A glutamate on a helix of the KaiB domain protein from Mesorhizobium lies at the center of the target site, among other charged side chains and a nonpolar patch. The binder is an antibody Fv. All structures described here are computed models, and the binding outcomes are predictions drawn from them, not measurements.

Target sequence: MSVSDRSDPGANGLLRLYVAGDAPGARRALENRLRIMEELAGGIEIQIVDVLAHPEEAERAGILATPTLSDESTTPPRRLIGDISNIAQVLDYFGYRKKDSGYDHS

Starting design: VH: QVQLQQSGPRLVRPSQTLSLTCAISGDSISNIDVFWSWIRQSPSRGLEWLGRTNAISPPVNDYAVSVKSRITVNPDTSRNQFTLQLNSVTPEDTALYYCARAWIGRGGKAFDYWGQGTLVTVSS VL: QSALTQPASVSGSPGQSITISCTGTSSDGEYYGYFSWYQQHPDKAPKVLLYDASKRPSGVSSRFSGSKSGNTASLTISGLQAEDQADYHCSSKTSDGQYVFGGGTKLTVL

In silico complex, binder last:
Amino acid sequence: MSVSDRSDPGANGLLRLYVAGDAPGARRALENRLRIMEELAGGIEIQIVDVLAHPEEAERAGILATPTLSDESTTPPRRLIGDISNIAQVLDYFGYRKKDSGYDHS
Amino acid sequence: QVQLQQSGPRLVRPSQTLSLTCAISGDSISNIDVFWSWIRQSPSRGLEWLGRTNAISPPVNDYAVSVKSRITVNPDTSRNQFTLQLNSVTPEDTALYYCARAWIGRGGKAFDYWGQGTLVTVSS
Amino acid sequence: QSALTQPASVSGSPGQSITISCTGTSSDGEYYGYFSWYQQHPDKAPKVLLYDASKRPSGVSSRFSGSKSGNTASLTISGLQAEDQADYHCSSKTSDGQYVFGGGTKLTVL
Repeated sequence: MSVSDRSDPGANGLLRLYVAGDAPGARRALENRLRIMEELAGGIEIQIVDVLAHPEEAERAGILATPTLSDESTTPPRRLIGDISNIAQVLDYFGYRKKDSGYDHS
Repeated sequence: QVQLQQSGPRLVRPSQTLSLTCAISGDSISNIDVFWSWIRQSPSRGLEWLGRTNAISPPVNDYAVSVKSRITVNPDTSRNQFTLQLNSVTPEDTALYYCARAWIGRGGKAFDYWGQGTLVTVSS
Repeated sequence: QSALTQPASVSGSPGQSITISCTGTSSDGEYYGYFSWYQQHPDKAPKVLLYDASKRPSGVSSRFSGSKSGNTASLTISGLQAEDQADYHCSSKTSDGQYVFGGGTKLTVL
């Protein structure tokens, strides 16, 4: 089996943001991604998946709507569909807690 | 290679608006992993972050509390540049002004590329 | 007014190691984990040395190292060289979301 076509940092322990092209909802989601990442501890990142460019990844993950922020390290995945502008609420939903160096999963 | 090239007037009168431009080469202002920032430096205050923008439409800006009522930072995607406007300046705004890229990804929050600096004097 | 406290100056001889501290106030301690360090030679823009307290960008010498304990970050320069004579600034983000810089430290070699 070949290495995944997506870039490492690996299949577990990361968030993905599924967006569609450059629609207004996608643009707002991309801005909020940066604000969420500012709160996350080092090494945690939110990968962007444009479902128009990569429909097979969205289909494999079962993404039915965009924007969707997904933690795919759990079974079943934890997902927020739509507005992610309430940064503290998003972090709480995914189980991140405030620590010395930013929010961390514990 | 990312480079930031600054331009703008070096002498501004009190009560006027200070305006500076930062032109970007080797990167896009629309880079989704960064904010574009203004920082100034003076002997009395050292380095002082002023504010930032991204080029997401409509842009979202954040400003330092100390200047929030007087500052505007605007992206210009057509020219791959961003501007600083600081209104109602006083001699206390005399400083060396820098633009800088703020890289956010991978848990880092670093100003990894800086412009050459523009010394702005506010004087009658 | 800086929220990060650095010594005003430090000095060392060629070949020695020195450490520069950067301490945040206790009111903002929970967020000062994202320290970065900048070197600034006279009449030049700052240049990033370290991010995330201890990580080096490509092209930065391994003589520069960093650490963090609580609200205090430390920059250590080993094997001091004449070209290390410069100003050194730390930076972090406060709990209210503002970016801040320390007052700067002038390093004199020899």

Numbering is sequential along each chain. Binder residues carry the prefix VH or VL, and unprefixed residues belong to the target. At the start, the central glutamate, E38, forms salt bridges with VH R52 and VL K93. Each round tests a substitution in the working design, the best design up to that point.

Round 1 tests VL D52S in CDR-L2, where the aspartate has no persistent contact with the target. The complex is predicted to form less readily, and the substitution is dropped. The variant cannot be placed reliably on the target, and the contacts do not explain the loss.

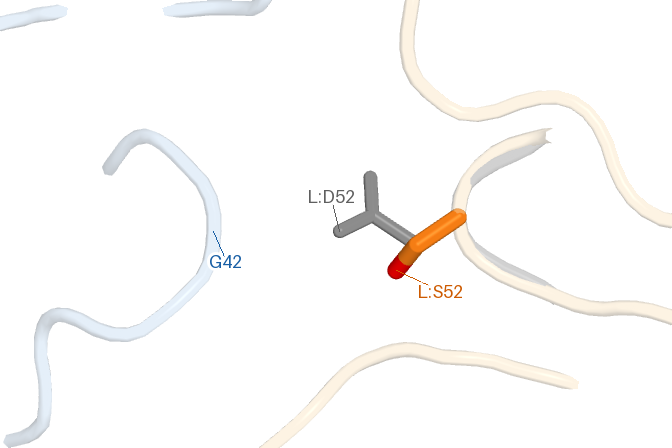
VL D52S is overlaid on the earlier pose near G42, with the old side chain in gray, the new one in orange and the target in blue. Throughout, dashed lines are the polar contacts of just the one model drawn; the text counts only contacts that most of the models share.

Round 2 introduces VL Y99N in CDR-L3, replacing a tyrosine that hydrogen-bonds to E38. The predicted effect on binding is about neutral, and the tyrosine stays. The asparagine only grazes E38, while VH K109 trades its hydrogen bond to the E38 backbone for a salt bridge with the side chain, which may compensate.

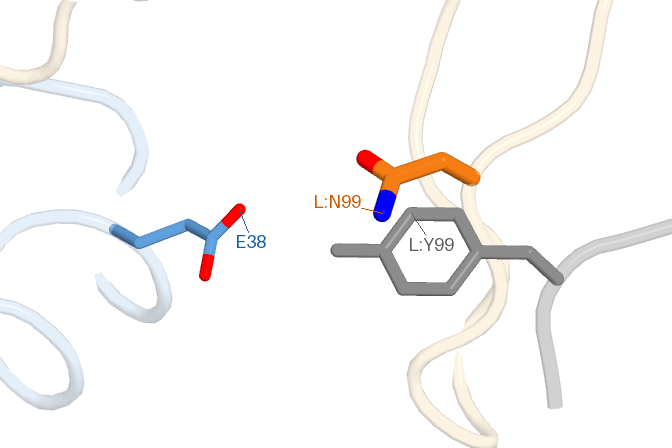
VL Y99N is shown with target E38.

In round 3, VH K109E replaces the CDR-H3 lysine that rests against E38 and hydrogen-bonds to its backbone. The Fv is predicted to be a far poorer binder, and the lysine is kept. No dependable arrangement of the complex emerges. Glutamate cannot donate that hydrogen bond, and its charge probably repels E38 and E39.

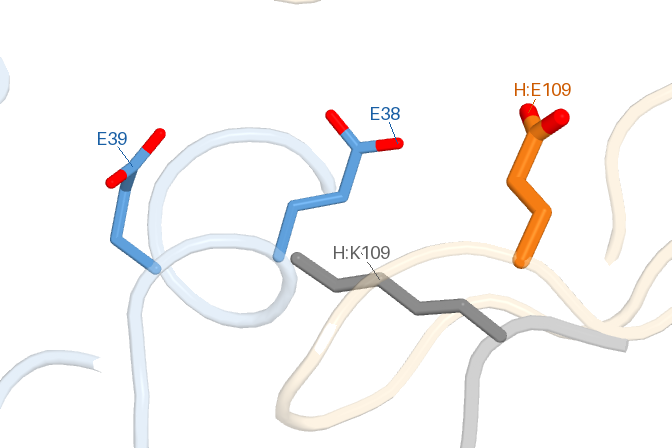
VH K109E is overlaid on the earlier pose beside target E38 and E39.

Round 4 tests VH V60R in CDR-H2, where the valine lies against E31. This form is expected to grip the target much less tightly and is set aside. Its placement is uncertain, but a long, positive side chain may crowd the helix and be repelled by nearby R35.

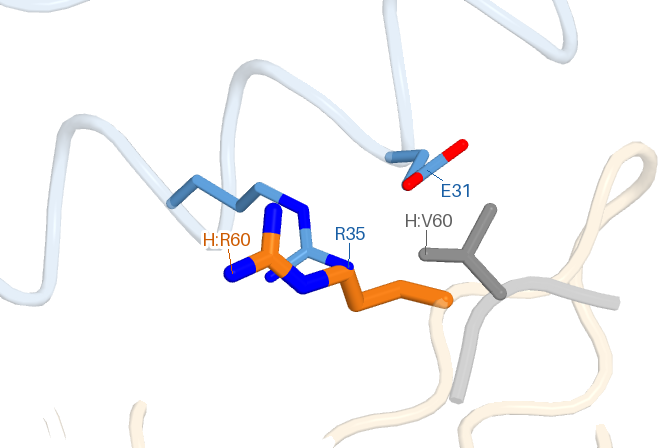
VH V60R is overlaid on the earlier pose beside target E31 and R35.

Round 5 introduces VH F35R in CDR-H1, removing an aromatic ring that contacts L34. The modelled complex forms less readily, so the phenylalanine remains. The variant has no well-defined binding mode, plausibly because a charged group is a poor partner for leucine.

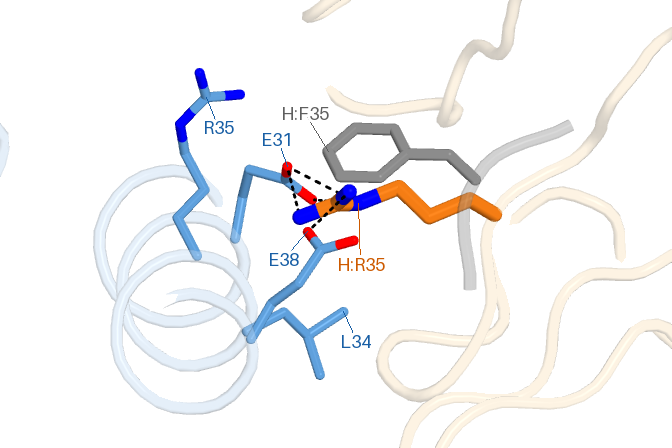
VH F35R is shown with target E31, L34, R35 and E38.

In round 6, VH A102L enlarges a CDR-H3 alanine that makes no lasting target contact. The predicted effect on binding is strongly favorable, and the variant becomes the working design. The leucine itself only brushes E38. Elsewhere, VH V60 gains a backbone hydrogen bond to R35, VH R106 pairs backbone to backbone with G43, and VL Y31 meets Y103, while VL K93 loses its salt bridge to E38. The larger side chain probably acts indirectly, filling space at the base of the loop and adjusting how the Fv sits.

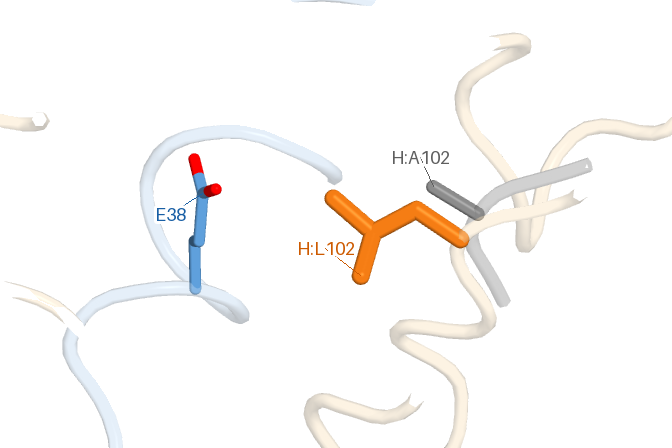
VH A102L is shown with target E38.

Round 7 tests VH V34F in CDR-H1, at a valine in marginal contact with L34. Relative to the new working design, the variant is predicted to bind far more poorly and is discarded. It finds no reliable position on the target. The ring may be too bulky for its own loop, disturbing neighboring VH D33 and VH F35.

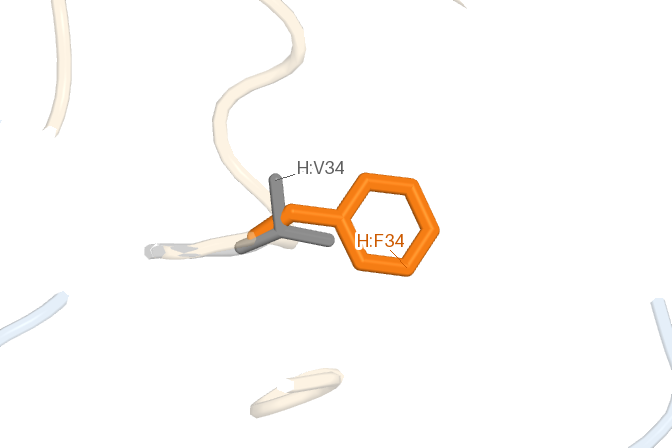
VH V34F is overlaid on the earlier pose, with no target residue close enough to draw.

Round 8 introduces VH V60T, at a valine that now leans on R35 and forms a backbone hydrogen bond with it. The computed grip is weaker, and valine is retained. Threonine only skims E31 and R35, and the bond between VH R106 and G43 disappears. Together with the arginine result, this suggests that the position suits a compact, nonpolar side chain.

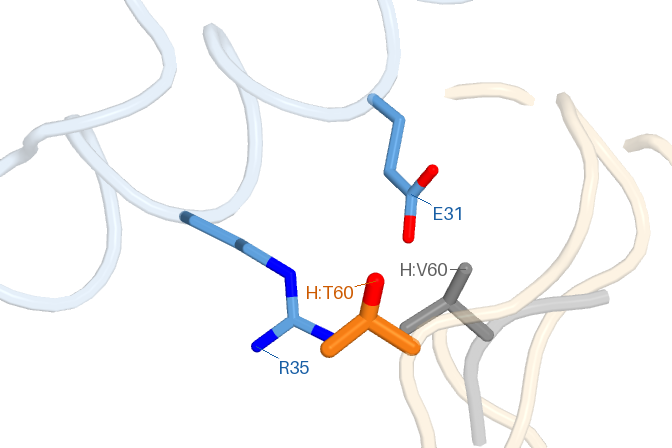
VH V60T is shown with target E31 and R35.

In round 9, VH R101H changes an arginine at the start of CDR-H3 that just reaches M1. The complex is predicted to form far less readily, and the arginine stays. Histidine has no persistent target contact, and the Fv sits differently on the target. The arginine may therefore matter mainly for supporting the shape of the loop.

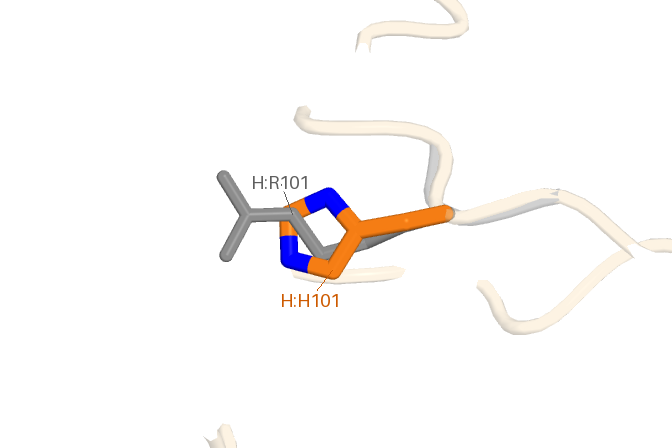
VH R101H is shown with the old binder overlaid on the new pose and no target residue close enough to draw.

Round 10 tests VL S58I in CDR-L2, where the serine lightly contacts M1 and S2. The predicted effect on binding is unfavorable, and the substitution is dropped. Isoleucine keeps neither contact, VH W103 parts from V3, and VH R106 loses its bond to G43. A bulkier, nonpolar group may displace the target's N-terminus.

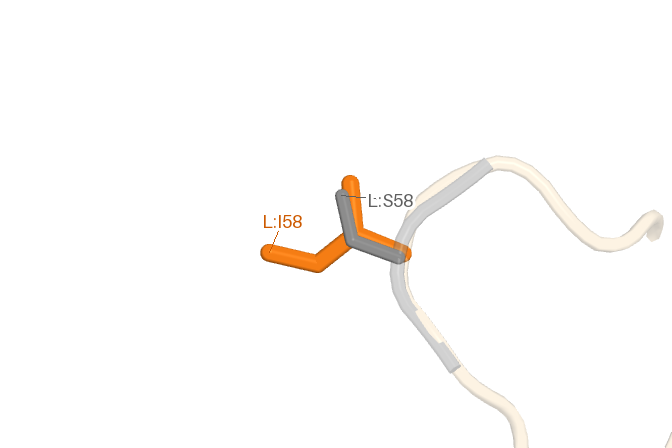
VL S58I is shown with the old binder overlaid on the new pose and no target residue within drawing range.

Round 11 introduces VH S57R in CDR-H2, replacing a serine that sits against R27 and hydrogen-bonds to E31. The Fv is modelled as a poorer binder, so serine is kept. Arginine holds no stable target contact, and the bond between VH R106 and G43 is again lost. Its length and charge probably fit badly beside R27 and R28.

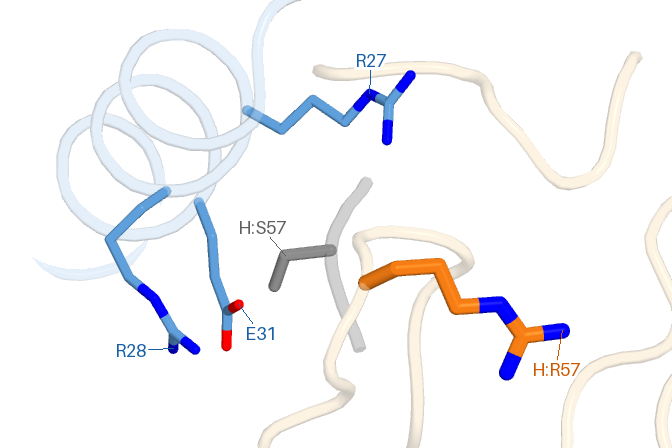
VH S57R is shown with target R27, R28 and E31.

In round 12, VH G105T adds a side chain to a CDR-H3 glycine that grazes M37. This form is expected to hold the target much less tightly and is set aside. The complex cannot be modelled with confidence. A branched residue may clash with the helix or prevent a backbone turn that glycine allows.

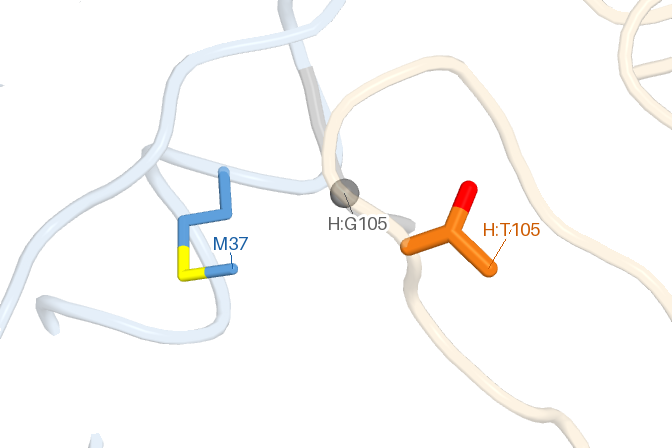
VH G105T is shown with target M37.

Round 13 tests VL Y51I, at a framework tyrosine that rests against V3. The complex is predicted to form less readily, and the tyrosine remains. Isoleucine still contacts V3, but the VH contacts rearrange. VH N54 meets L34, and VH G107 and VH K109 gain hydrogen bonds to the backbones of G42 and M37, respectively. Hydrogen bonds from VH V60 to R35, VH R106 to G43 and VH K109 to E38 are lost. The ring may help hold CDR-H3 in register.

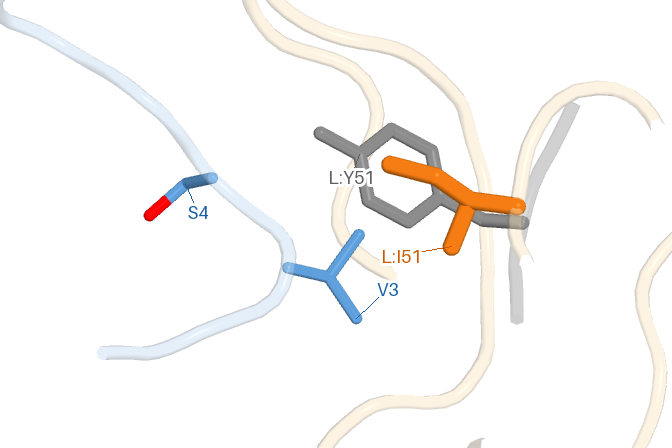
VL Y51I is shown with target V3 and S4.

Round 14 introduces VL P57A in CDR-L2, where the proline lies against S2 and V3. The computed effect on binding is unfavorable, and proline is retained. Alanine only brushes V3, and VL Y31 separates from Y103. The proline ring probably supplies both contact surface and rigidity.

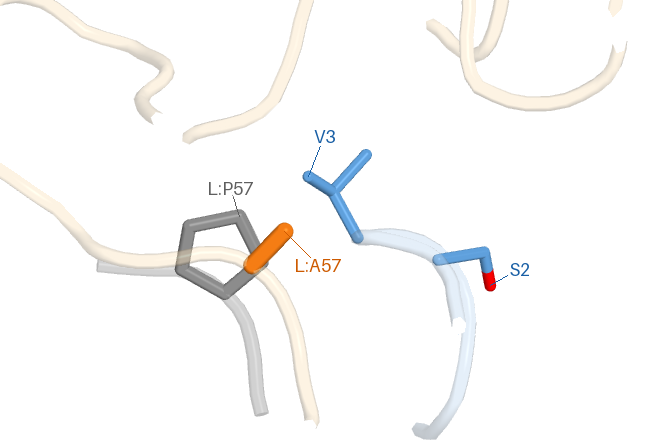
VL P57A is shown with target S2 and V3.

In round 15, VH I56A shortens a CDR-H2 isoleucine nestled among R27, L30 and E31. The variant is predicted to be a far poorer binder and is discarded. No reliable binding mode remains, likely because a methyl group cannot cover L30 and the aliphatic parts of its charged neighbors.

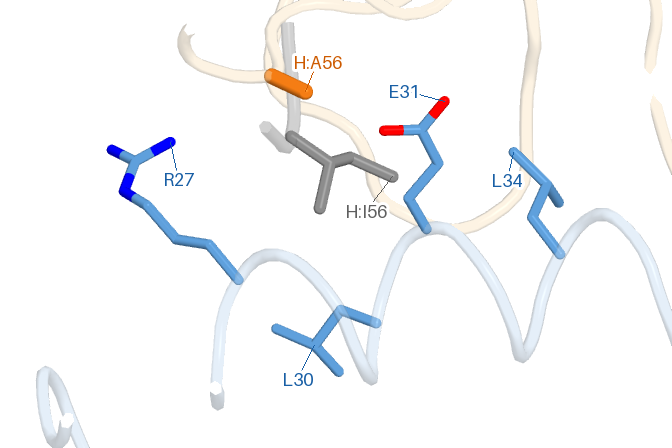
VH I56A is overlaid on the earlier pose beside target R27, L30, E31 and L34.

Round 16 tests VH N54T in CDR-H2, where the asparagine lies against E31. This form is predicted to grip the target more tightly and becomes the working design. Threonine hydrogen-bonds to E31, VH F35 reaches E38, and VH S57 gains contact with R28 and a backbone hydrogen bond to E31. In exchange, VH I56 leaves R27, and R35 loses its hydrogen bond with VH V60 and its salt bridge with VH D62. The short, hydroxyl-bearing side chain may let the loop settle more closely around E31.

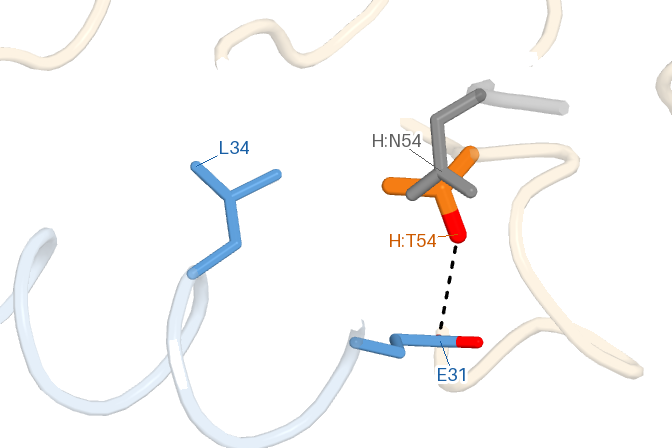
VH N54T is shown with target E31 and L34.

The best design overall carries VH A102L and VH N54T. It is predicted to bind far better than the starting design, and its interface is modelled with confidence.

Final design: VH: QVQLQQSGPRLVRPSQTLSLTCAISGDSISNIDVFWSWIRQSPSRGLEWLGRTTAISPPVNDYAVSVKSRITVNPDTSRNQFTLQLNSVTPEDTALYYCARLWIGRGGKAFDYWGQGTLVTVSS VL: QSALTQPASVSGSPGQSITISCTGTSSDGEYYGYFSWYQQHPDKAPKVLLYDASKRPSGVSSRFSGSKSGNTASLTISGLQAEDQADYHCSSKTSDGQYVFGGGTKLTVL

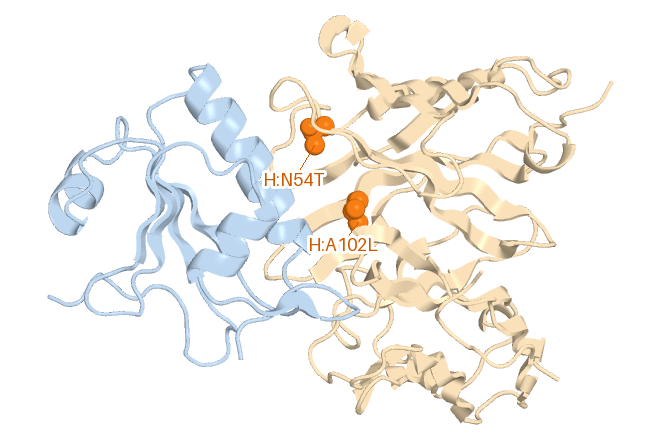
The final complex is shown with the target in pale blue, the binder in pale orange and the side chains of VH A102L and VH N54T as orange spheres.

The predictions favor a binder that covers the nonpolar face of the helix and matches the charges around it. VH F35, VH I56 and VH I104 provide sizeable hydrophobic side chains for the patch formed by L30, L34 and M37. Basic residues at VH R52, VH K109 and VL K93 suit the acidic region of E38 and E39, where the hydrogen bond from VL Y99 appears replaceable. Salt bridges from VH D33 to R33 and from VH R106 to E45 flank the site, although neither is tested directly. Near E31, the models prefer small hydroxyl-bearing residues at VH 54 and VH 57 and valine at VH 60. Behind the interface, they prefer leucine to alanine at VH 102.

The predictions disfavor a negative charge at VH 109, arginine at VH 35, VH 57 or VH 60, a truncated side chain at VH 56, and added bulk at VH 34 or VH 105. They also favor keeping VH R101, VL Y51, VL D52, VL P57 and VL S58, where the tested replacements weaken computed binding even though these residues make no contact with the central helix.